A 72-residue minibinder against a GIY-YIG nuclease family protein

The starting design is a minibinder that sets a strand, a loop and two helices against a GIY-YIG nuclease family protein from a Chloroflexota bacterium. Nothing here is measured in an assay: the structures and all effects on binding are computed.

Target sequence: MEFSWYIEEGKGLYALLLRLERAQEILIGKLGEFPFPAGMYIYIGSAWGAGGFQARLQRHLSRAGRNPGKMHWHIDYLLPFVYPEGVLLFPRWKCECALAALVAALPGASRFPPGFGASDCGCLGHLVLMR

Starting binder sequence: MKKKYSYSKDDIKVININRSKKFIKEMKKFYKKDLKEIKKIKDPEKREELKFYANLLYDGVKLLEKERKKNQ

Structure prediction before any mutation:
């Protein structure tokens, strides 16, 4: 039995900090297959749905470094290959697309792959590669 | 929006998963590189906006570092 992390109650946005140790070709559902560079990634997401931070982050953290059963979201395809380093929580923050765009605008950052995690919103993507 | 650069001390919480100094060191390196490049931006409004988000991210990293030390 694996111990759960303490996850704050509430709703808002989060930034999931992920490490990919080796460059790897990864199929991201219908988005396609991409040559992911090794390095640090930031995934921007929303926990405004039912269950808030606890439900959403428990789901992601339990899948990281594992081969989960059903794949529903783009992040599910990436999680088996990455090691989570930490999570930043932004209680009561809204508009995850805006946060993703601003993090991606930092000089050492870029969105990769295009469209990741953006099926419902149509923005340029919610996964940011740090260089 | 001139006040989009402020946030309260409750705006950031963290969950520390990795206790390694390597992650903290790398994130500090990214922050320093970002600040160096941001200083070159001529538009003061754009420079301040990007500085705000670089600082926001780094404030989160400092909280992760603080939580790591508590658990040692």
């Amino acid at each position: 039995m694996e111990f759960s992390w303490y996850i704050e109650e509430g709703k808002g946005l989060y930034a999931l900090l992920l490490r990919l140790e080796r460059a790897q070709e990864i199929l991201i559902g219908k988005l396609g297959e991409f040559p992911f560079p090794a390095g640090m990634y930031i995934y921007i997401g929303s926990a405004w749905g039912a269950g808030g931070f606890q439900a959403r982050l428990q789901r992601h953290l339990s899948r990281a470094g594992r081969n989960p059963g059903k794949m529903h979201w783009h992040i599910d395809y990436l999680l088996p290959f990455v090691y989570p380093e930490g999570v930043l929580l932004f209680p009561r923050w809204k508009c995850e697309c805006a946060l993703a765009a601003l993090v991606a605008a930092l000089p050492g950052a870029s969105r990769f792959p295009p469209g990741f995690g953006a099926s419902d919103c149509g923005c340029l993507g919610h996964l940011v590669l740090m260089r | 929006m001139k006040k989009k650069y402020s946030y309260s001390k409750d705006d950031i919480k963290v969950i520390n998963i990795n206790r390694s100094k390597k992650f903290i060191k790398e994130m500090k390196k990214f922050y320093k590189k970002d600040l160096k490049e941001i200083k070159k931006i001529k538009d003061p409004e754009k420079r301040e906006e990007l500085k705000f988000y670089a600082n926001l991210l780094y404030d989160g990293v400092k909280l992760l570092e603080k939580e790591r030390k508590k658990n040692q």

The binder's Lys13 and Ile15 pair, backbone to backbone, with Leu89 and Val87 of a target strand, and its loop residues Ile17 and Asn18 continue the pairing at target Glu85. The first helix lies across target Met40, Met130 and Pro107. The second meets target Leu99, Leu102 and Ala105, as well as Ile42, Leu88 and Phe90.

The interface after L64V is predicted to be less stable than that of the starting design. Leu64, in the binder's second helix, rests against target Leu88, whereas valine only grazes Leu88 and Glu85. The shorter side chain probably lacks the reach, and leucine stays.

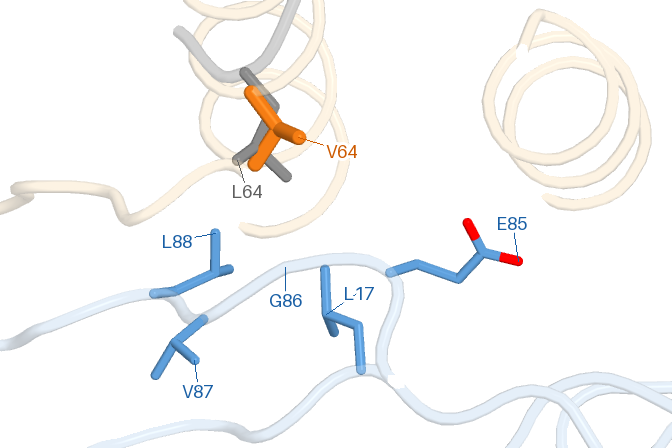
L64V near target Glu85 and Leu88, with the old side chain gray, the new one orange and target residues blue. Each close-up shows one of several predicted models, with close polar atoms joined by dashes; the discussion ignores those that don't recur across predictions.

The main point about K46R is that it strengthens the modelled interaction. Lys46, in the second helix, has no lasting contact with the target, while arginine just reaches target Leu102 and Ala105. Its longer side chain may help cover this nonpolar surface, although such light contact is a thin explanation. This mutant becomes the best design so far.

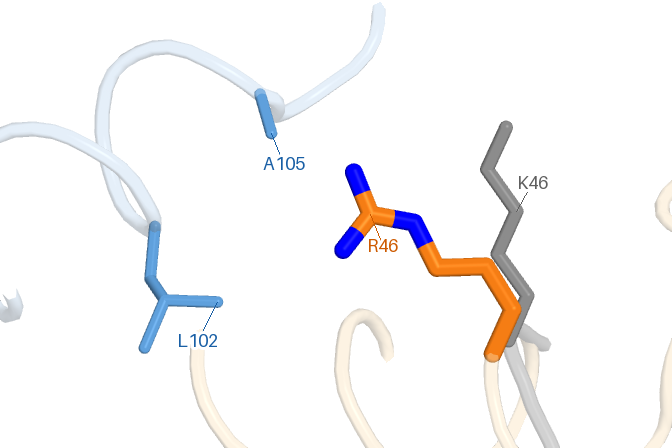
K46R with target Leu102 and Ala105.

For E37L/R46H/L50D/L57A, predicted binding is greatly weakened relative to the best design so far. Before the edits, these helix positions meet target Pro107, Leu102, Ala105 and Ile42. The mutant cannot be placed reliably, so its contacts are unknown. Replacing two interface leucines with a charge and a methyl group could be costly, but no edit is isolated and none is kept.

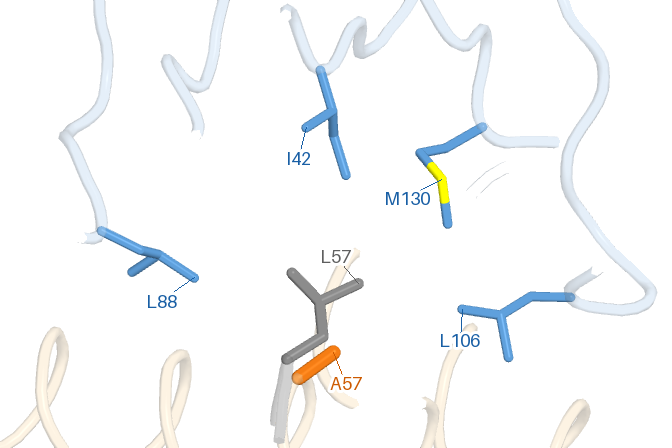
L57A laid onto the earlier design's pose, with target Ile42, Leu88, Leu106 and Met130.

Carrying R19V, the binder is expected to bind more strongly than the best design so far. The binder's Arg19, in the loop after the strand, only brushes target Met1. Valine lies against target Glu85 and bonds to it backbone to backbone, while binder Ile17 gains contact with target Glu85 and Val87, and binder Ser20 adds a backbone hydrogen bond to Glu85. Valine favors an extended backbone, which may prolong the strand pairing. The edit is carried forward.

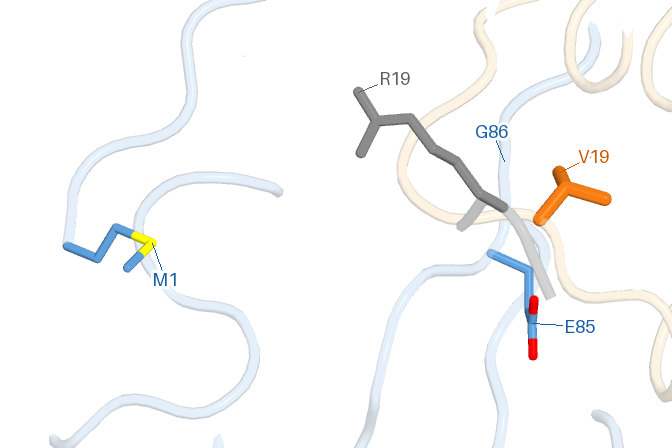
R19V with target Met1, Glu85 and Gly86.

Once E45D is in the sequence, computed affinity is about the same. Neither acid at this second-helix position holds a contact with the target, and the charge is conserved. Glu45 stays.

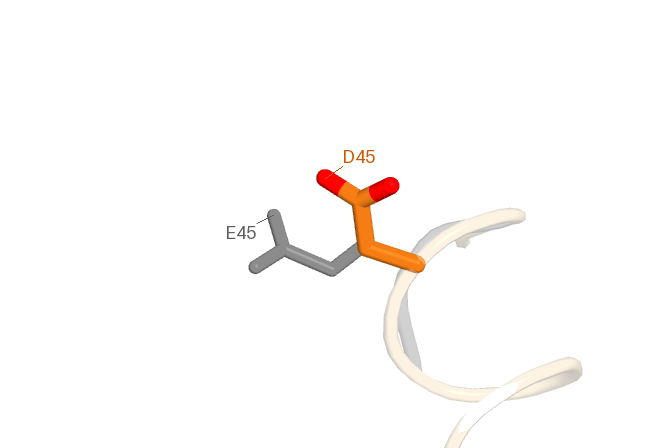
E45D, with no target residue near enough to draw.

The modelled interface after S20R is about as stable as before. Binder Ser20 hydrogen bonds to target Glu85. Arginine keeps the backbone bond, forms salt bridges with target Glu21 and Glu85 and leans on Tyr83, but it also approaches the target's positively charged Arg19. That repulsion may cancel the gains, and serine is retained.

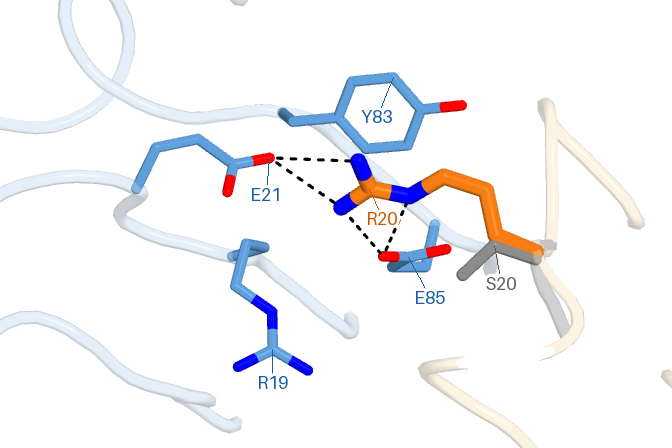
S20R with target Arg19, Glu21, Tyr83 and Glu85.

The predicted effect of I15V/I17F/K22A/L56M is to weaken the interaction. In the binder, Val15 trades target Leu89 for Trp5, Phe17 adds target Leu16, Ala22 removes a like charge near target Arg19, and Met56 keeps leucine's partners. Among other losses, binder Asn18 no longer pairs with the backbone of target Glu85. The bulky ring next door might disturb that pairing, but the edits cannot be separated, and all are dropped.

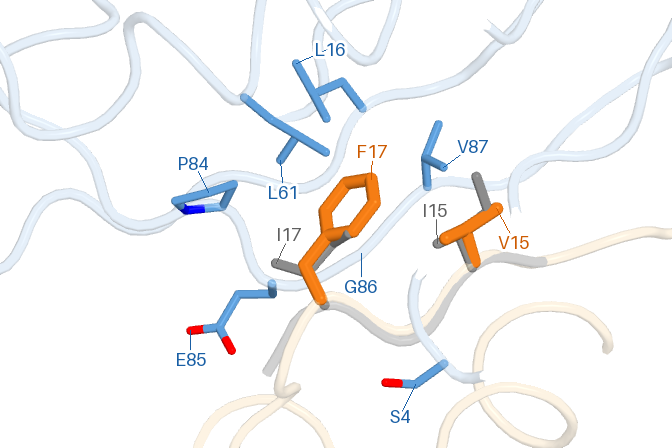
I17F and I15V with target Leu16, Leu61, Pro84, Glu85 and Val87.

For I15D/E49D/Y53M/A54E, the prediction is weaker binding than the best design so far. Binder Asp15 hydrogen bonds to the backbone of target Glu8 but gives up packing against Val87 and Leu89, and binder residues 17 and 18 lose their backbone pairing with Glu85. In the second helix, Asp49 loosens its contact with target Leu102, while Met53 and Glu54 meet target Leu106. Acids at positions 15 and 54 probably suit their nonpolar surroundings poorly. The set is discarded.

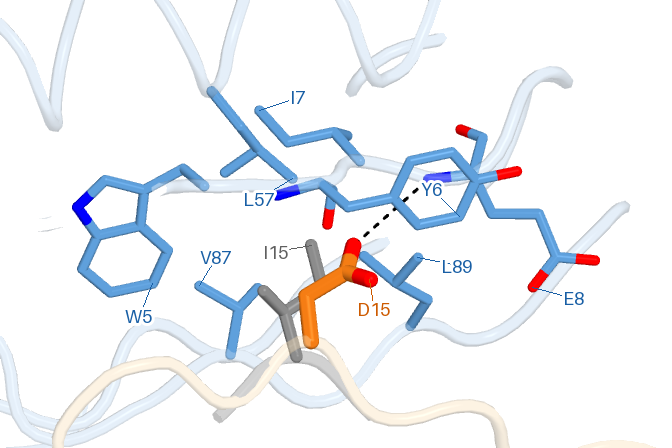
I15D with target Ile7, Glu8, Val87 and Leu89.

Carrying D11Y/I15V/K33M/Y53F, the binder is predicted to bind much like the best design so far. Its Tyr11 skims the surface around target Pro91, Val15 adds target Trp5, Met33 settles on target Pro107 and Gly108, and Phe53 extends to target Val103 and Leu106. However, binder Leu57 and Leu64 lose target Ile42 and Leu88, respectively. Gains and losses may balance, and the edits are not adopted.

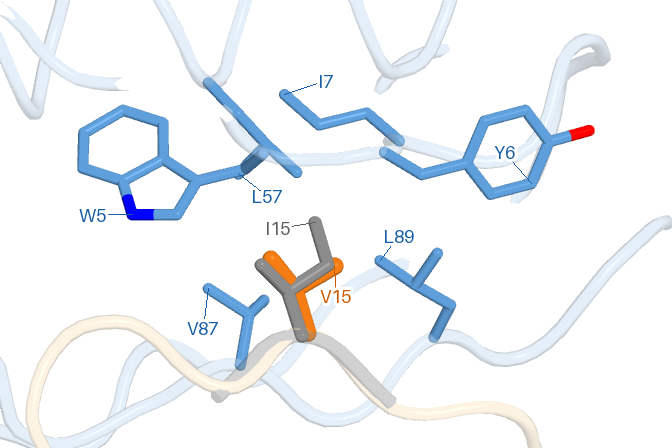
I15V with target Trp5, Ile7, Val87 and Leu89.

Once I17V/F23M/E26D/E49Q is in the sequence, affinity is predicted to be higher. Binder Val17 keeps its backbone bond to target Glu85 but releases Trp5 and Val87. Binder Met23 and Gln49 retain their predecessors' partners, and Asp26 loses the salt bridge with target Arg19. Elsewhere, binder Lys33 gains a hydrogen bond to the backbone of target Arg131, and Leu64 reaches target Gly86. These mixed changes do not clearly explain the gain. All four edits enter the best design so far.

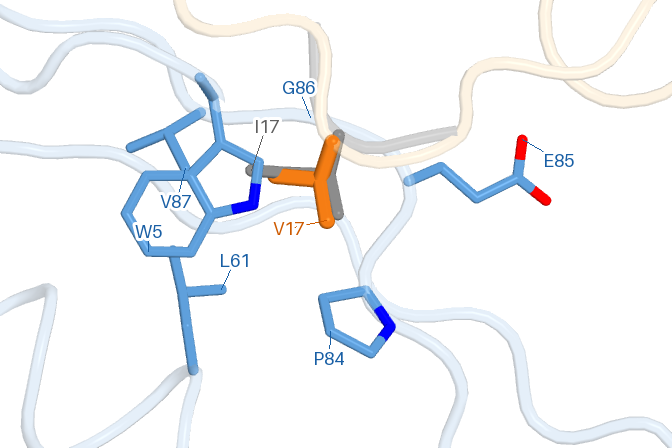
I17V with target Trp5, Leu61, Pro84, Glu85 and Val87.

The interface after V17K is computed to be about as stable as before. Binder Val17 sits among target Leu61, Pro84, Glu85 and Gly86, whereas lysine finds no consistent partner and the binder adopts a different pose. The result therefore does not show that the original site accepts a charge. Valine stays.

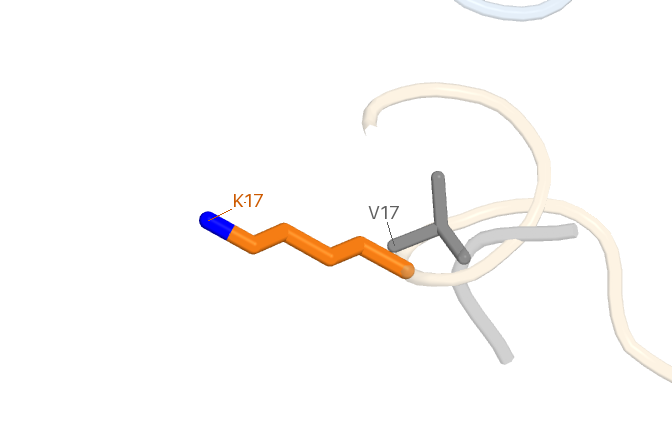
V17K with the old binder laid onto the new pose and no target residue near enough to draw.

What matters about D34P is that it greatly weakens the predicted interaction. Asp34, in the binder's first helix, lies against target Pro107 and hydrogen bonds to the backbone of Gly108. Proline does neither, and the bond from binder Lys33 to target Arg131 also disappears. Lacking an amide hydrogen, proline may distort the helix as well. Aspartate is kept.

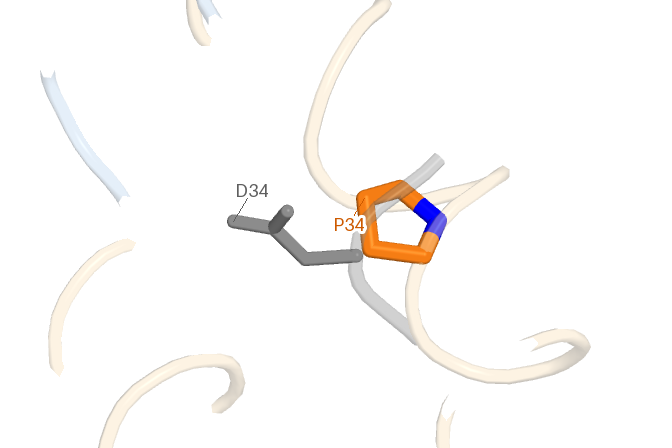
D34P with the old binder laid onto the new pose and no target residue within drawing range.

For K13E/E37R/Y53L/A54E, modelled binding is weakened relative to the best design so far. Binder Glu13 still pairs with target Leu89 but loses Glu8 and Pro91, perhaps because Glu8 repels it. Binder Arg37 stays on target Pro107, Leu53 exchanges target Leu99 for Val103 and Leu106, and Glu54 again puts a charge against Leu106. Either new acid could be responsible, and the set is dropped.

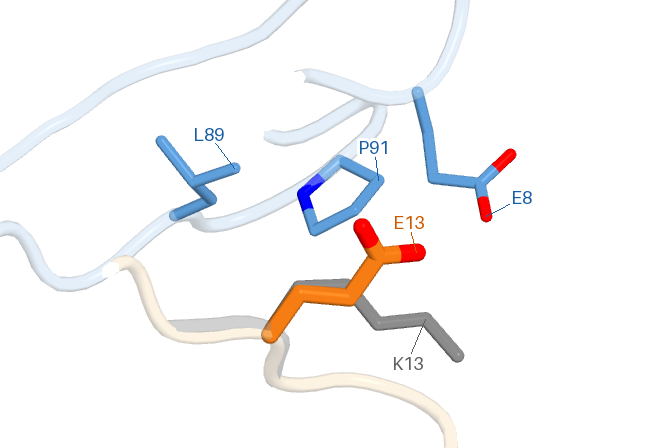
K13E with target Glu8, Leu89 and Pro91.

Carrying V19P/M23F/F30L/G60L, the binder is expected to bind far more weakly than the best design so far. No dependable placement emerges, so only the old contacts offer clues. Proline may interrupt the backbone pairing of binder Val19 with target Glu85, and leucine in place of binder Gly60 may crowd target Leu88. The other edits alter side chains facing target Met40 and Met130. None is retained.

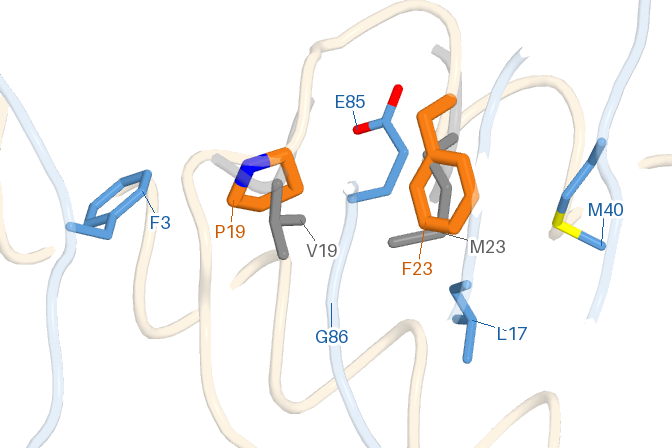
M23F and V19P with target Leu17, Met40 and Glu85.

Once V14A/V17T/F30V/L50W is in the sequence, predicted affinity is much lower. The mutant's position on the target is again uncertain. The edits shrink binder Val14 near target Val87, add polarity facing target Leu61, remove a ring from target Met130 and put a large one where binder Leu50 meets target Ala105. Lost packing and crowding are both possible, and the best design so far stands.

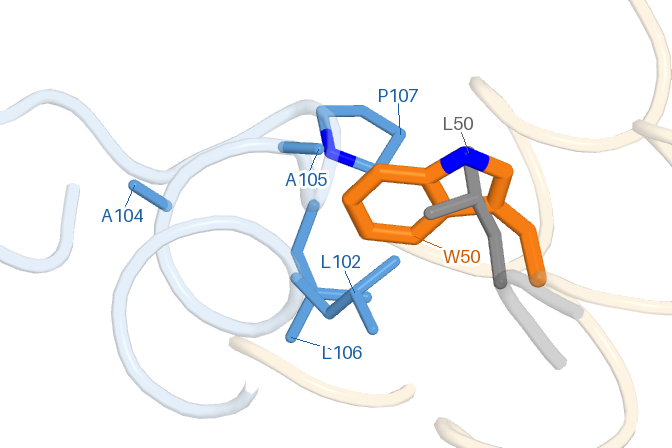
L50W laid onto the earlier design's pose, with target Leu102, Ala105 and Pro107.

The interface after L57W is predicted to be less stable. Binder Leu57 contacts target Ile42, and tryptophan additionally reaches Ala15, Leu99, Val103 and Leu106. The pose shifts, however, and binder Lys13, Ile15 and Val17 lose target Pro91, Leu89 and Leu61, respectively. The large ring seems to gain local contact at the expense of the strand and loop, so leucine remains.

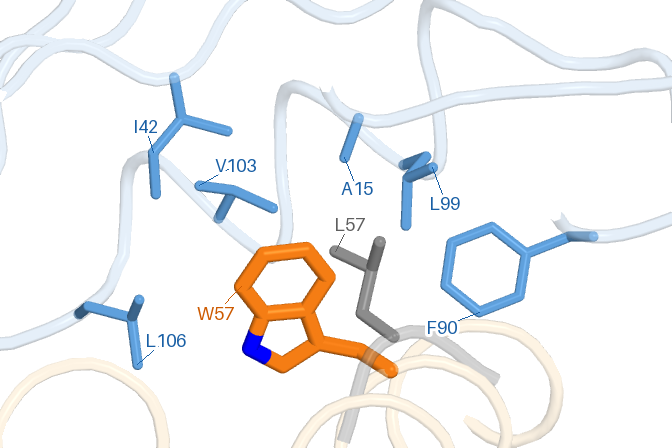
L57W with the old binder laid onto the new pose, showing target Ala15, Ile42, Leu99, Val103 and Leu106.

The finding for F30L is that it leaves the computed interaction essentially alone. Phe30, in the binder's first helix, touches target Met130 and Arg131. Leucine keeps only Met130, and binder Lys33 loses its bond to Arg131, which suggests that neither the ring nor that bond is essential. The edit is not carried forward.

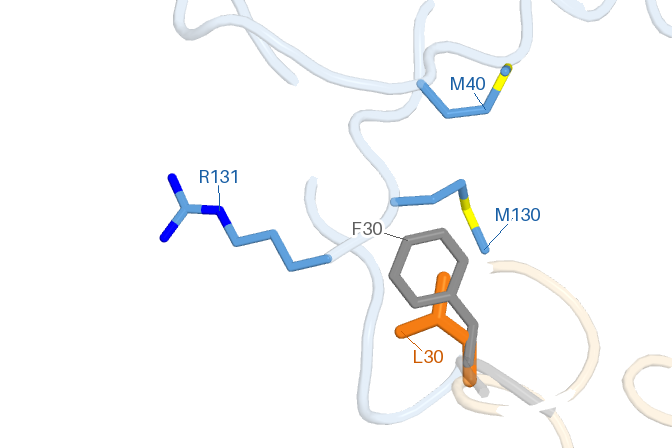
F30L with target Met40, Met130 and Arg131.

The best design overall carries I17V/R19V/F23M/E26D/K46R/E49Q. It is predicted to bind far better than the starting design, and its interface is modelled with confidence.

Final binder sequence: MKKKYSYSKDDIKVINVNVSKKMIKDMKKFYKKDLKEIKKIKDPERREQLKFYANLLYDGVKLLEKERKKNQ

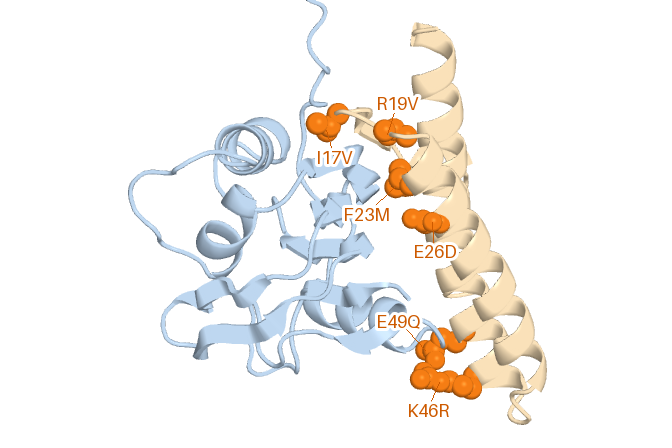
The final complex, with the target pale blue, the binder pale orange and side chains that differ from the start as orange spheres.

The predictions favor a binder that pairs its backbone with the target strand from Glu85 to Leu89, using positions 13, 15 and 17 to 20. The preferred design has lysine at 13 near target Glu8 and branched nonpolar residues at 15, 17 and 19. Val19 and, in the second helix, Arg46 each help as single edits, whereas Val17, Met23, Asp26 and Gln49 are supported only as a group.

In the binder's helices, the predictions favor aspartate at 34 beside target Pro107 and Gly108, phenylalanine or leucine at 30, and nonpolar or aromatic side chains at 23, 50, 53 and 56. Size appears to matter, since leucine is preferred to tryptophan at 57 and to valine at 64. Proline at 34 is strongly disfavored. Combined edits argue more tentatively against proline at 19, acids at 13, 15, 50 and 54, and extra bulk at 50 and 60. Added contacts bring no predicted benefit in the mutants that also loosen the strand's fit against the target.